# Side-chain swaps in an antibody Fv directed at a YCII-related domain

The site posed a problem of mixed chemistry: a binder had to cover aliphatic and aromatic side chains on a largely helical surface while accommodating the lysines, histidines and threonine among them. The target was the YCII-related domain-containing protein of Candidatus Roizmanbacteria, and the binder was an antibody Fv. All structures were computed, and every binding effect is a prediction rather than a measurement.

Target sequence: MKYFVITYIHADIVGWKKYLPTHVFYLHKLSENGTLVISGPFISTPHKSAMFILLTDSQEKAIKLIKKDPLMIHGLVSEYTIAEWNPIFGAFELKKNK

Starting Fv: VH: EVQLVESGGGLVQPGGSLRLSCAASGFSLKKYIIHWVRQAPGKGLEWVGWILPFWYAQDYADSVKGRFTISADTSKNTAYLQMNSLRAEDTAVYYCARGFMEFDYWGQGTLVTVSS VL: DIQMTQSPSSLSASVGDRVTITCRASQDIYGNVAWYQQKPGKAPKLLIYSFNPKPSGVPSRFSGSGSGTDFTLTISSLQPEDFATYYCQQVETYPLTFGQGTKVEIK

Predicted structure:
Amino acid sequence: MKYFVITYIHADIVGWKKYLPTHVFYLHKLSENGTLVISGPFISTPHKSAMFILLTDSQEKAIKLIKKDPLMIHGLVSEYTIAEWNPIFGAFELKKNK
Amino acid sequence: EVQLVESGGGLVQPGGSLRLSCAASGFSLKKYIIHWVRQAPGKGLEWVGWILPFWYAQDYADSVKGRFTISADTSKNTAYLQMNSLRAEDTAVYYCARGFMEFDYWGQGTLVTVSS
Amino acid sequence: DIQMTQSPSSLSASVGDRVTITCRASQDIYGNVAWYQQKPGKAPKLLIYSFNPKPSGVPSRFSGSGSGTDFTLTISSLQPEDFATYYCQQVETYPLTFGQGTKVEIK
């Protein structure tokens, strides 16, 4: 299992707001099964944006999950990034293993 | 246990303003959507709007857009419905409810009467 | 916006009767329907989300079915505590909308 850091940028605020509730529902489901490690919006950024971390077997599986996100399905992610992340320092606890 | 408690209802004249509160306990507003739903006396349910405080987002039904504002104080785990330019047709019991799509927990409701 | 048309608006029934309430959406909602029970002076209570899963504590006599635009709430054997008003709600897209309600009364 590997950590993937994803960022979204949203140019269409009206559309984003329309589908934000269904996106949050999707995140809740991923959190319940342990796939979503952490998520939240960036604050005071030039564009509406957010970051989240997925715990999956591969980047291909992480991308597959992103493609099921209502915001992605409805074309409301104007840009995204994904990178494998190896946490080394901090108070971060790996919730997958309890 | 999950609870939602509305307060602030009362009698107000047309054109007046009123603020309702929805105090949440047993869960954090961080992960959940809070909705306002109203029911005119003897009538059905009407969705009013939602808020996601930690996402800095809210939206409204067309019938109230521009007159009502939903906000929250996350330190008090409380959502608010500010109602301005009130009309007779806004007379209803106002509920707050929790849910993403369907509403699994509801408050007891607070009555707002708009009458001269 | 998706309109939900609920029928009948009221019905009279006896304890032990099988009761069906229907709800029609103005477009396909892909099974994304919820059903609520409301007793006088009380907030609504969620009975069913999607067309069949039940929250904990909902009696087995309540069931939901349907597809496309047509959905049904069934009470297989009406009990005295089931006399209430029932609402459907589409949960496919915002704005979320309710049917106008069905009042179930004792005959």

Binder residues carry H: (heavy) or L: (light), and unprefixed residues belong to the target. Numbering is sequential along each chain and follows no antibody scheme. Each mutant was built on and compared with the parent sequence, the best design at that point.

## 1. H:Q58E and H:F100L

The takeaway for H:Q58E with H:F100L was that predicted binding improved. In CDR-H3, leucine kept the phenylalanine's contacts with F25 and H28 but gave up V24, while H:K31 gained a backbone hydrogen bond to H28. In CDR-H2, H:E58 retained the backbone hydrogen bond to K17. A smaller side chain near H28 or a negative charge near K17 may have helped. Both swaps were carried forward.

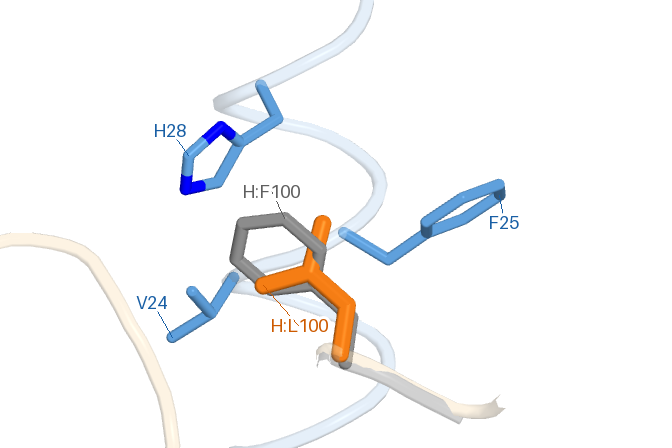
H:F100L beside V24, F25 and H28, with the old side chain gray, the new one orange and target residues blue. Dashes in these pictures mark polar contacts in a single prediction; the text counts only contacts that most of the models share.

## 2. H:L52I and L:Y94F

For H:L52I with L:Y94F, binding was expected to fall. H:L52 had touched only L20, and isoleucine added P21 and V24. Nearby H:W55, however, lost H23, V24 and L27 while picking up W16, suggesting that the β-branched residue displaced it. In CDR-L3, L:F94 still met P21 without the tyrosine hydroxyl. Neither swap was kept.

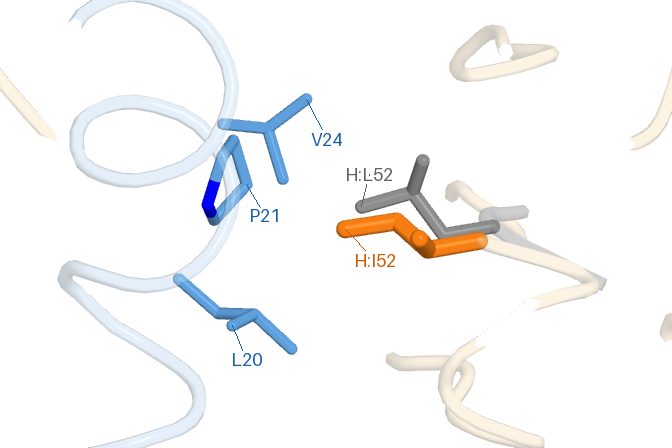
H:L52I with target residues L20, P21 and V24.

## 3. H:D59E and H:L100F

With H:D59E and H:L100F, the complex was predicted to form less readily. H:D59 had rested against K17, and the longer glutamate added a salt bridge to it. Phenylalanine regained V24, while H:W55 lost H23. Surface salt bridges often yield little after desolvation, so this one may not have offset a cost from the restored ring. The parent sequence was retained.

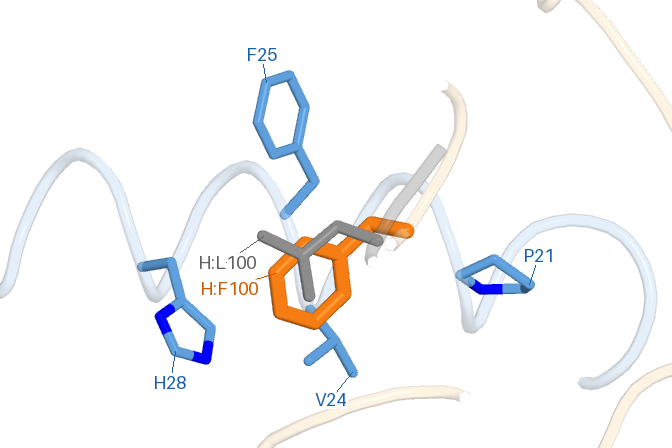
H:L100F with target residues P21, V24, F25 and H28.

## 4. H:I33Y and L:Y94V

Where H:I33Y and L:Y94V were made, predicted affinity dropped sharply. Both original residues, in CDR-H1 and CDR-L3, had lain against P21. Enlarging one and shrinking the other may have spoiled the fit around the proline, but the mutant could not be placed reliably on the target. It was discarded.

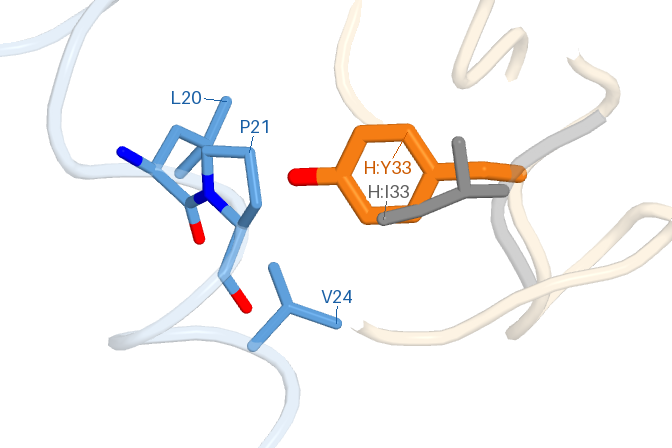
H:I33Y with target residues L20, P21 and V24.

## 5. H:K31Q, H:L52Q, H:D59N and L:Y94F

Edited by H:K31Q, H:L52Q, H:D59N and L:Y94F, the Fv was predicted to bind much less strongly. The original residues had contacted H28, L20, K17 and P21, respectively, and their replacements could not be positioned with confidence. A polar amide beside L20 and the loss of negative charge beside K17 were plausible costs. The parent sequence stood.

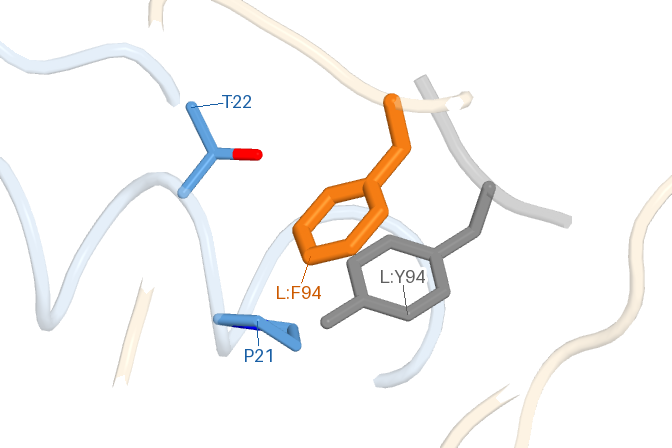
L:Y94F with target residues P21 and T22.

## 6. H:E58I and H:L100F

The H:E58I, H:L100F mutant was modeled as a severely compromised binder. The backbone hydrogen bond to K17 survived and phenylalanine again reached V24, but H:W55 traded H23, V24 and L27 for A50. As in mutant 3, the ring may have been unfavorable, and replacing an acid near K17 with a hydrophobe may have added to the cost. Both swaps were dropped.

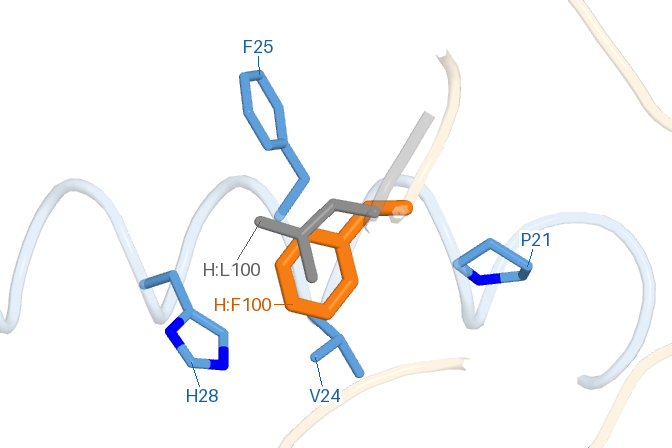
H:L100F beside P21, V24, F25 and H28 of the target.

## 7. H:W55Y and L:E92D

For H:W55Y with L:E92D, the upshot was better predicted binding. Tyrosine kept the tryptophan's contacts with L20, V24 and P41 and relinquished H23 and L27, suggesting that a single ring sufficed on this hydrophobic patch. L:E92 had made no stable contact, and aspartate only grazed T22. The contacts did not clearly explain the gain. Both swaps entered the parent sequence.

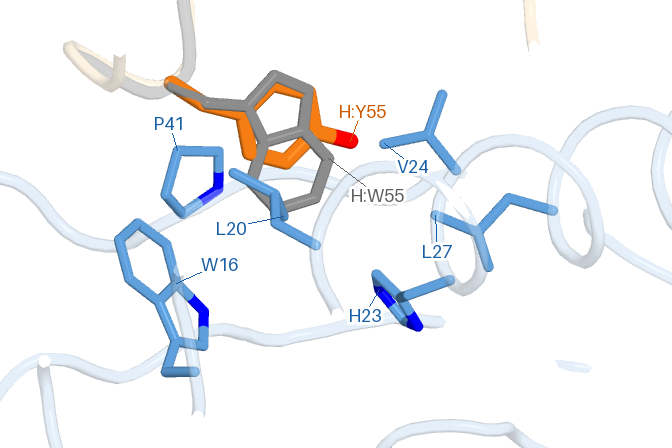
H:W55Y with target residues W16, L20, H23, V24, L27 and P41.

## 8. H:L52M, H:D59S, H:M101W and L:T93D

For H:L52M, H:D59S, H:M101W and L:T93D, binding was expected to fall steeply. The original heavy-chain residues had met L20, K17 and F25, respectively, and L:T93 had brushed K18. No dependable arrangement emerged for the mutant, so crowding of F25 by tryptophan remained conjecture. None of the swaps was kept.

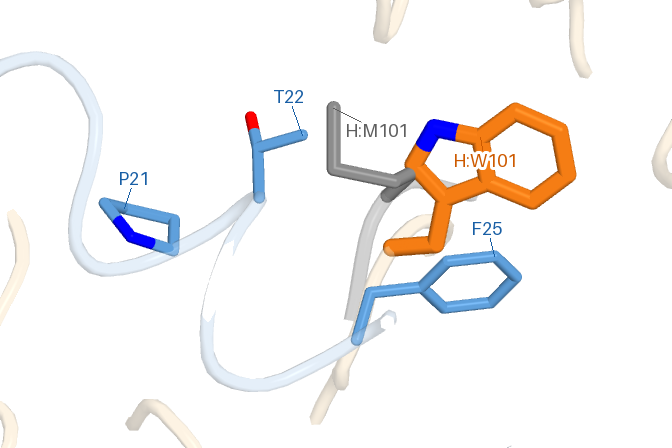
H:M101W with target residues P21, T22 and F25.

## 9. H:M101N, H:E102H, L:T93R and L:Y94T

With H:M101N, H:E102H, L:T93R and L:Y94T, the complex was predicted to form far more readily. H:N101 lay against P21, T22 and F25, where methionine had met only F25. H:H102 also reached F25, whereas the glutamate had lacked a steady partner. L:R93 replaced a glancing contact with K18 by packing along K18 and Y19 and hydrogen bonding to Y19. L:T94 left P21 for K18, forming a main-chain to main-chain hydrogen bond.

Elsewhere, L:V91 gained a backbone hydrogen bond to T22, L:Y30 reached H74, and H:I33 gained V24 as H:Y55 lost it. Smaller side chains at H:101 and L:94 may have let CDR-L3 approach more closely, although no swap was tested alone. All four were carried forward.

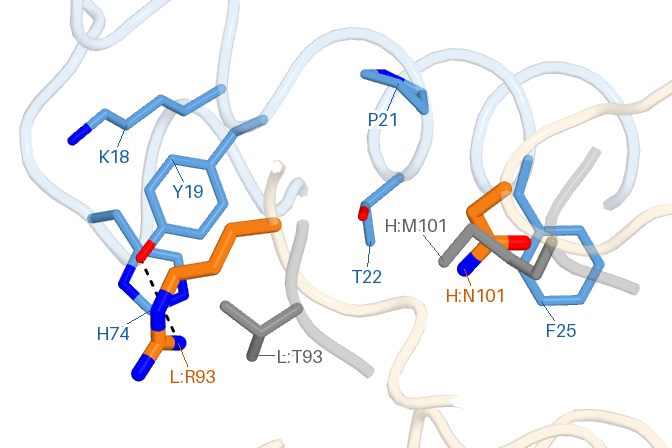
H:M101N and L:T93R with target residues K18, Y19, P21, T22, F25 and H74.

## 10. H:I33W and L:T94K

Where H:I33W and L:T94K were introduced, computed affinity fell markedly. H:I33 had covered P21 and V24, and L:T94 had bonded to the K18 backbone. The mutant's placement was too uncertain to assign contacts, but an oversized indole or a positive charge facing K18 could have been responsible. The parent sequence was unchanged.

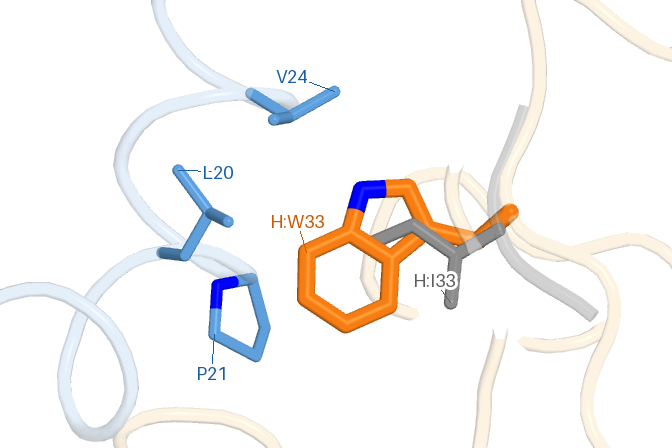
H:I33W with target residues L20, P21 and V24.

## 11. H:Y32Q, H:L100W, H:N101S and L:D92A

Carrying H:Y32Q, H:L100W, H:N101S and L:D92A, the Fv was predicted to bind far less strongly. H:Q32 lost the tyrosine's contact with H28, and H:S101 kept F25 but not P21 or T22, although H:W100 added V24. L:A92 only skimmed the target, and the backbone hydrogen bonds from L:91 and L:92 to T22 disappeared. The loosening around T22 probably contributed, and the mutant was set aside.

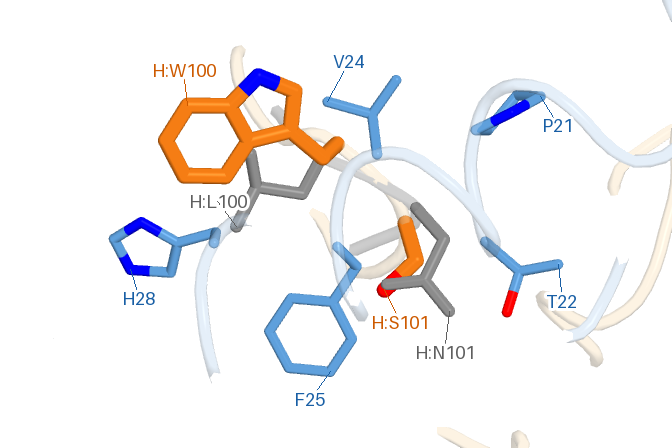
H:L100W and H:N101S with target residues P21, T22, V24, F25 and H28.

## 12. H:L100N and L:D92E

The H:L100N, L:D92E mutant was modeled as roughly equivalent to the parent sequence. H:N100 kept F25 and exchanged H28 for V24. L:E92 preserved the backbone hydrogen bond to T22, touched Y19 and hydrogen bonded to H74, while H:N101 gained a main-chain bond with P21. These polar gains may have balanced the loss of leucine's hydrophobic surface. Neither swap was adopted.

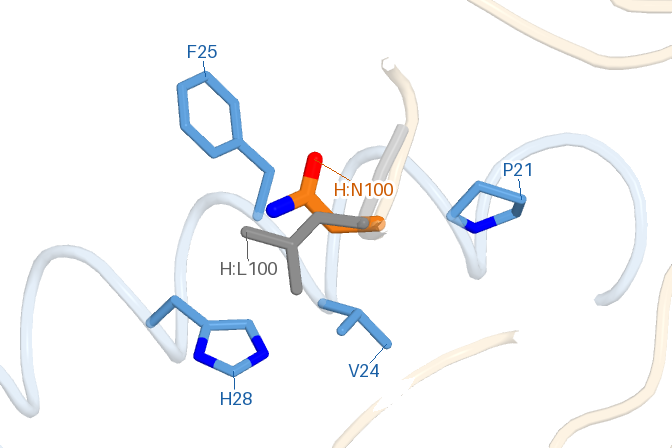
H:L100N with target residues P21, V24, F25 and H28.

## 13. H:Y56V and H:N101I

The takeaway for H:Y56V with H:N101I was that predicted binding deteriorated greatly. Valine lost the tyrosine's contact with I43 in a target loop. H:I101 touched the same residues as asparagine, yet H:I33 lost V24 and the framework residue L:Y49 lost F25. Shorter reach at H:56, disruptive branching at H:101, or both could have explained the decline. The parent sequence was kept.

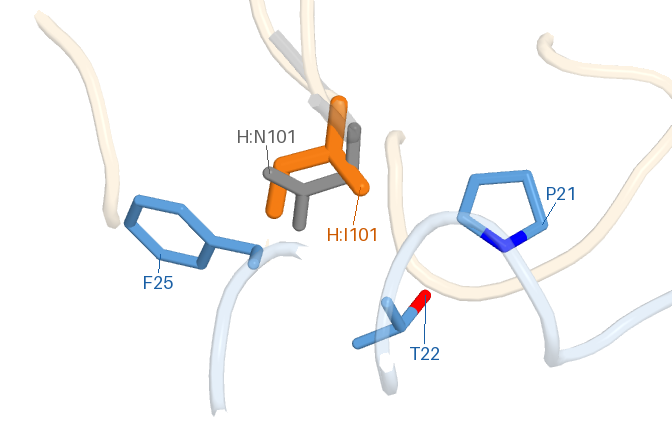
H:N101I with target residues P21, T22 and F25.

## 14. H:I33Y and L:D92I

For H:I33Y with L:D92I, binding was expected to fall substantially. Tyrosine kept P21 and V24, reached L20 and hydrogen bonded to its backbone. However, H:W50 and H:L52 lost L20, and H:A57 lost W16, as though the ring had pushed CDR-H2 away. L:I92 retained the backbone bond to T22 and added Y19. The swaps were not retained.

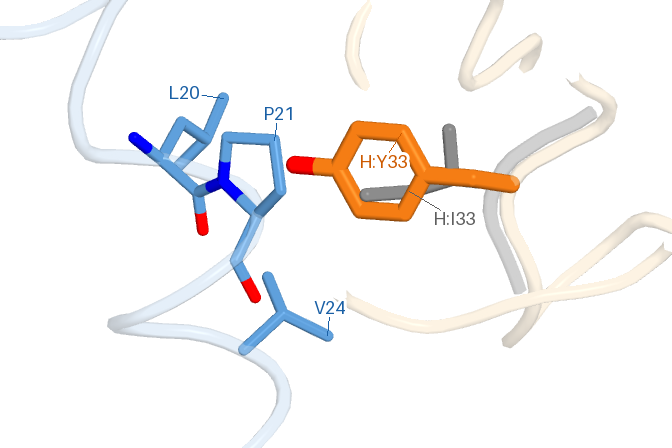
H:I33Y beside L20, P21 and V24 of the target.

## 15. H:E58T, H:N101Q, L:P53T and L:R93S

With H:E58T, H:N101Q, L:P53T and L:R93S, the complex was predicted to form less readily. H:Q101 lost P21, and L:S93 stayed against K18 and Y19 without arginine's hydrogen bond. H:T58 kept the backbone bond to K17, but H:W50 and H:D59 lost that lysine. L:53 made no stable contact in either form. Any of the losses may have mattered, and the parent sequence stood.

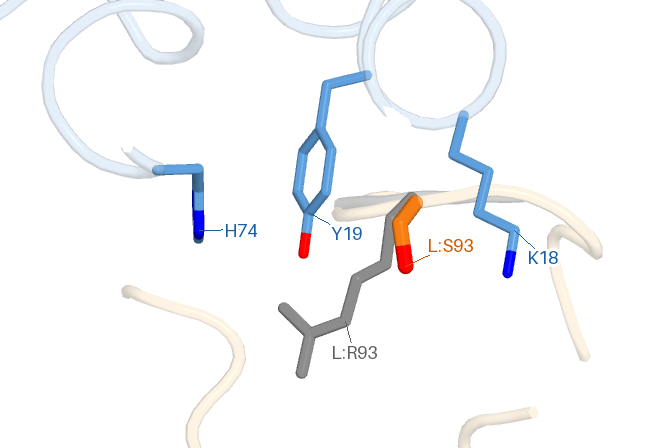
L:R93S with target residues K18, Y19 and H74.

## The best design and the target's preferences

Mutant 9 was the best design, with far better predicted binding than the starting Fv and a confidently modeled interface. It carried H:W55Y, H:Q58E, H:F100L, H:M101N, H:E102H, L:E92D, L:T93R and L:Y94T.

Final Fv: VH: EVQLVESGGGLVQPGGSLRLSCAASGFSLKKYIIHWVRQAPGKGLEWVGWILPFYYAEDYADSVKGRFTISADTSKNTAYLQMNSLRAEDTAVYYCARGLNHFDYWGQGTLVTVSS VL: DIQMTQSPSSLSASVGDRVTITCRASQDIYGNVAWYQQKPGKAPKLLIYSFNPKPSGVPSRFSGSGSGTDFTLTISSLQPEDFATYYCQQVDRTPLTFGQGTKVEIK

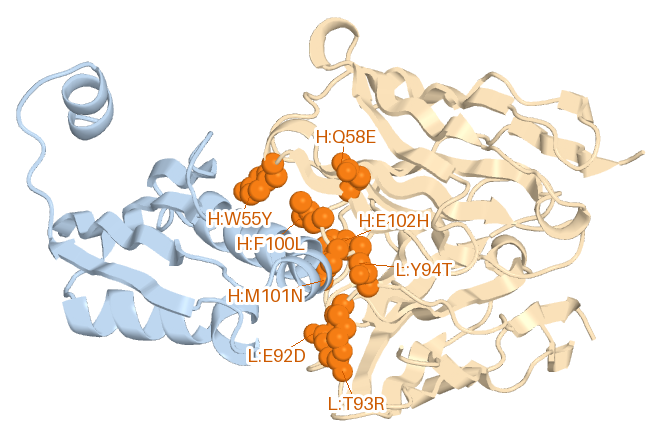
The final complex, with the target pale blue, the binder pale orange and side chains that differ from the start as orange spheres.

Because swaps always came in groups, preferences at single positions remained inferences. Over L20, P21 and V24, the predictions favored medium-sized aliphatic residues at H:I33 and H:L52 alongside aromatic H:W50, with tyrosines at H:55 and H:56 reaching P41 and I43. Around F25 and H28, they favored H:Y32, H:H102 and a nonaromatic residue at H:100, with a compact asparagine at H:101 spanning P21, T22 and F25.

On the polar side, they favored acidic H:E58 and H:D59 near K17, a long hydrogen-bond donor at L:R93 for Y19, and a small threonine at L:94, with CDR-L3 making backbone hydrogen bonds to K18 and T22. They disfavored designs with aromatic residues at H:33 or H:100, replacements for H:L52 or H:N101, or a shortened H:56. An added contact was a poor guide to predicted affinity when neighboring residues lost theirs.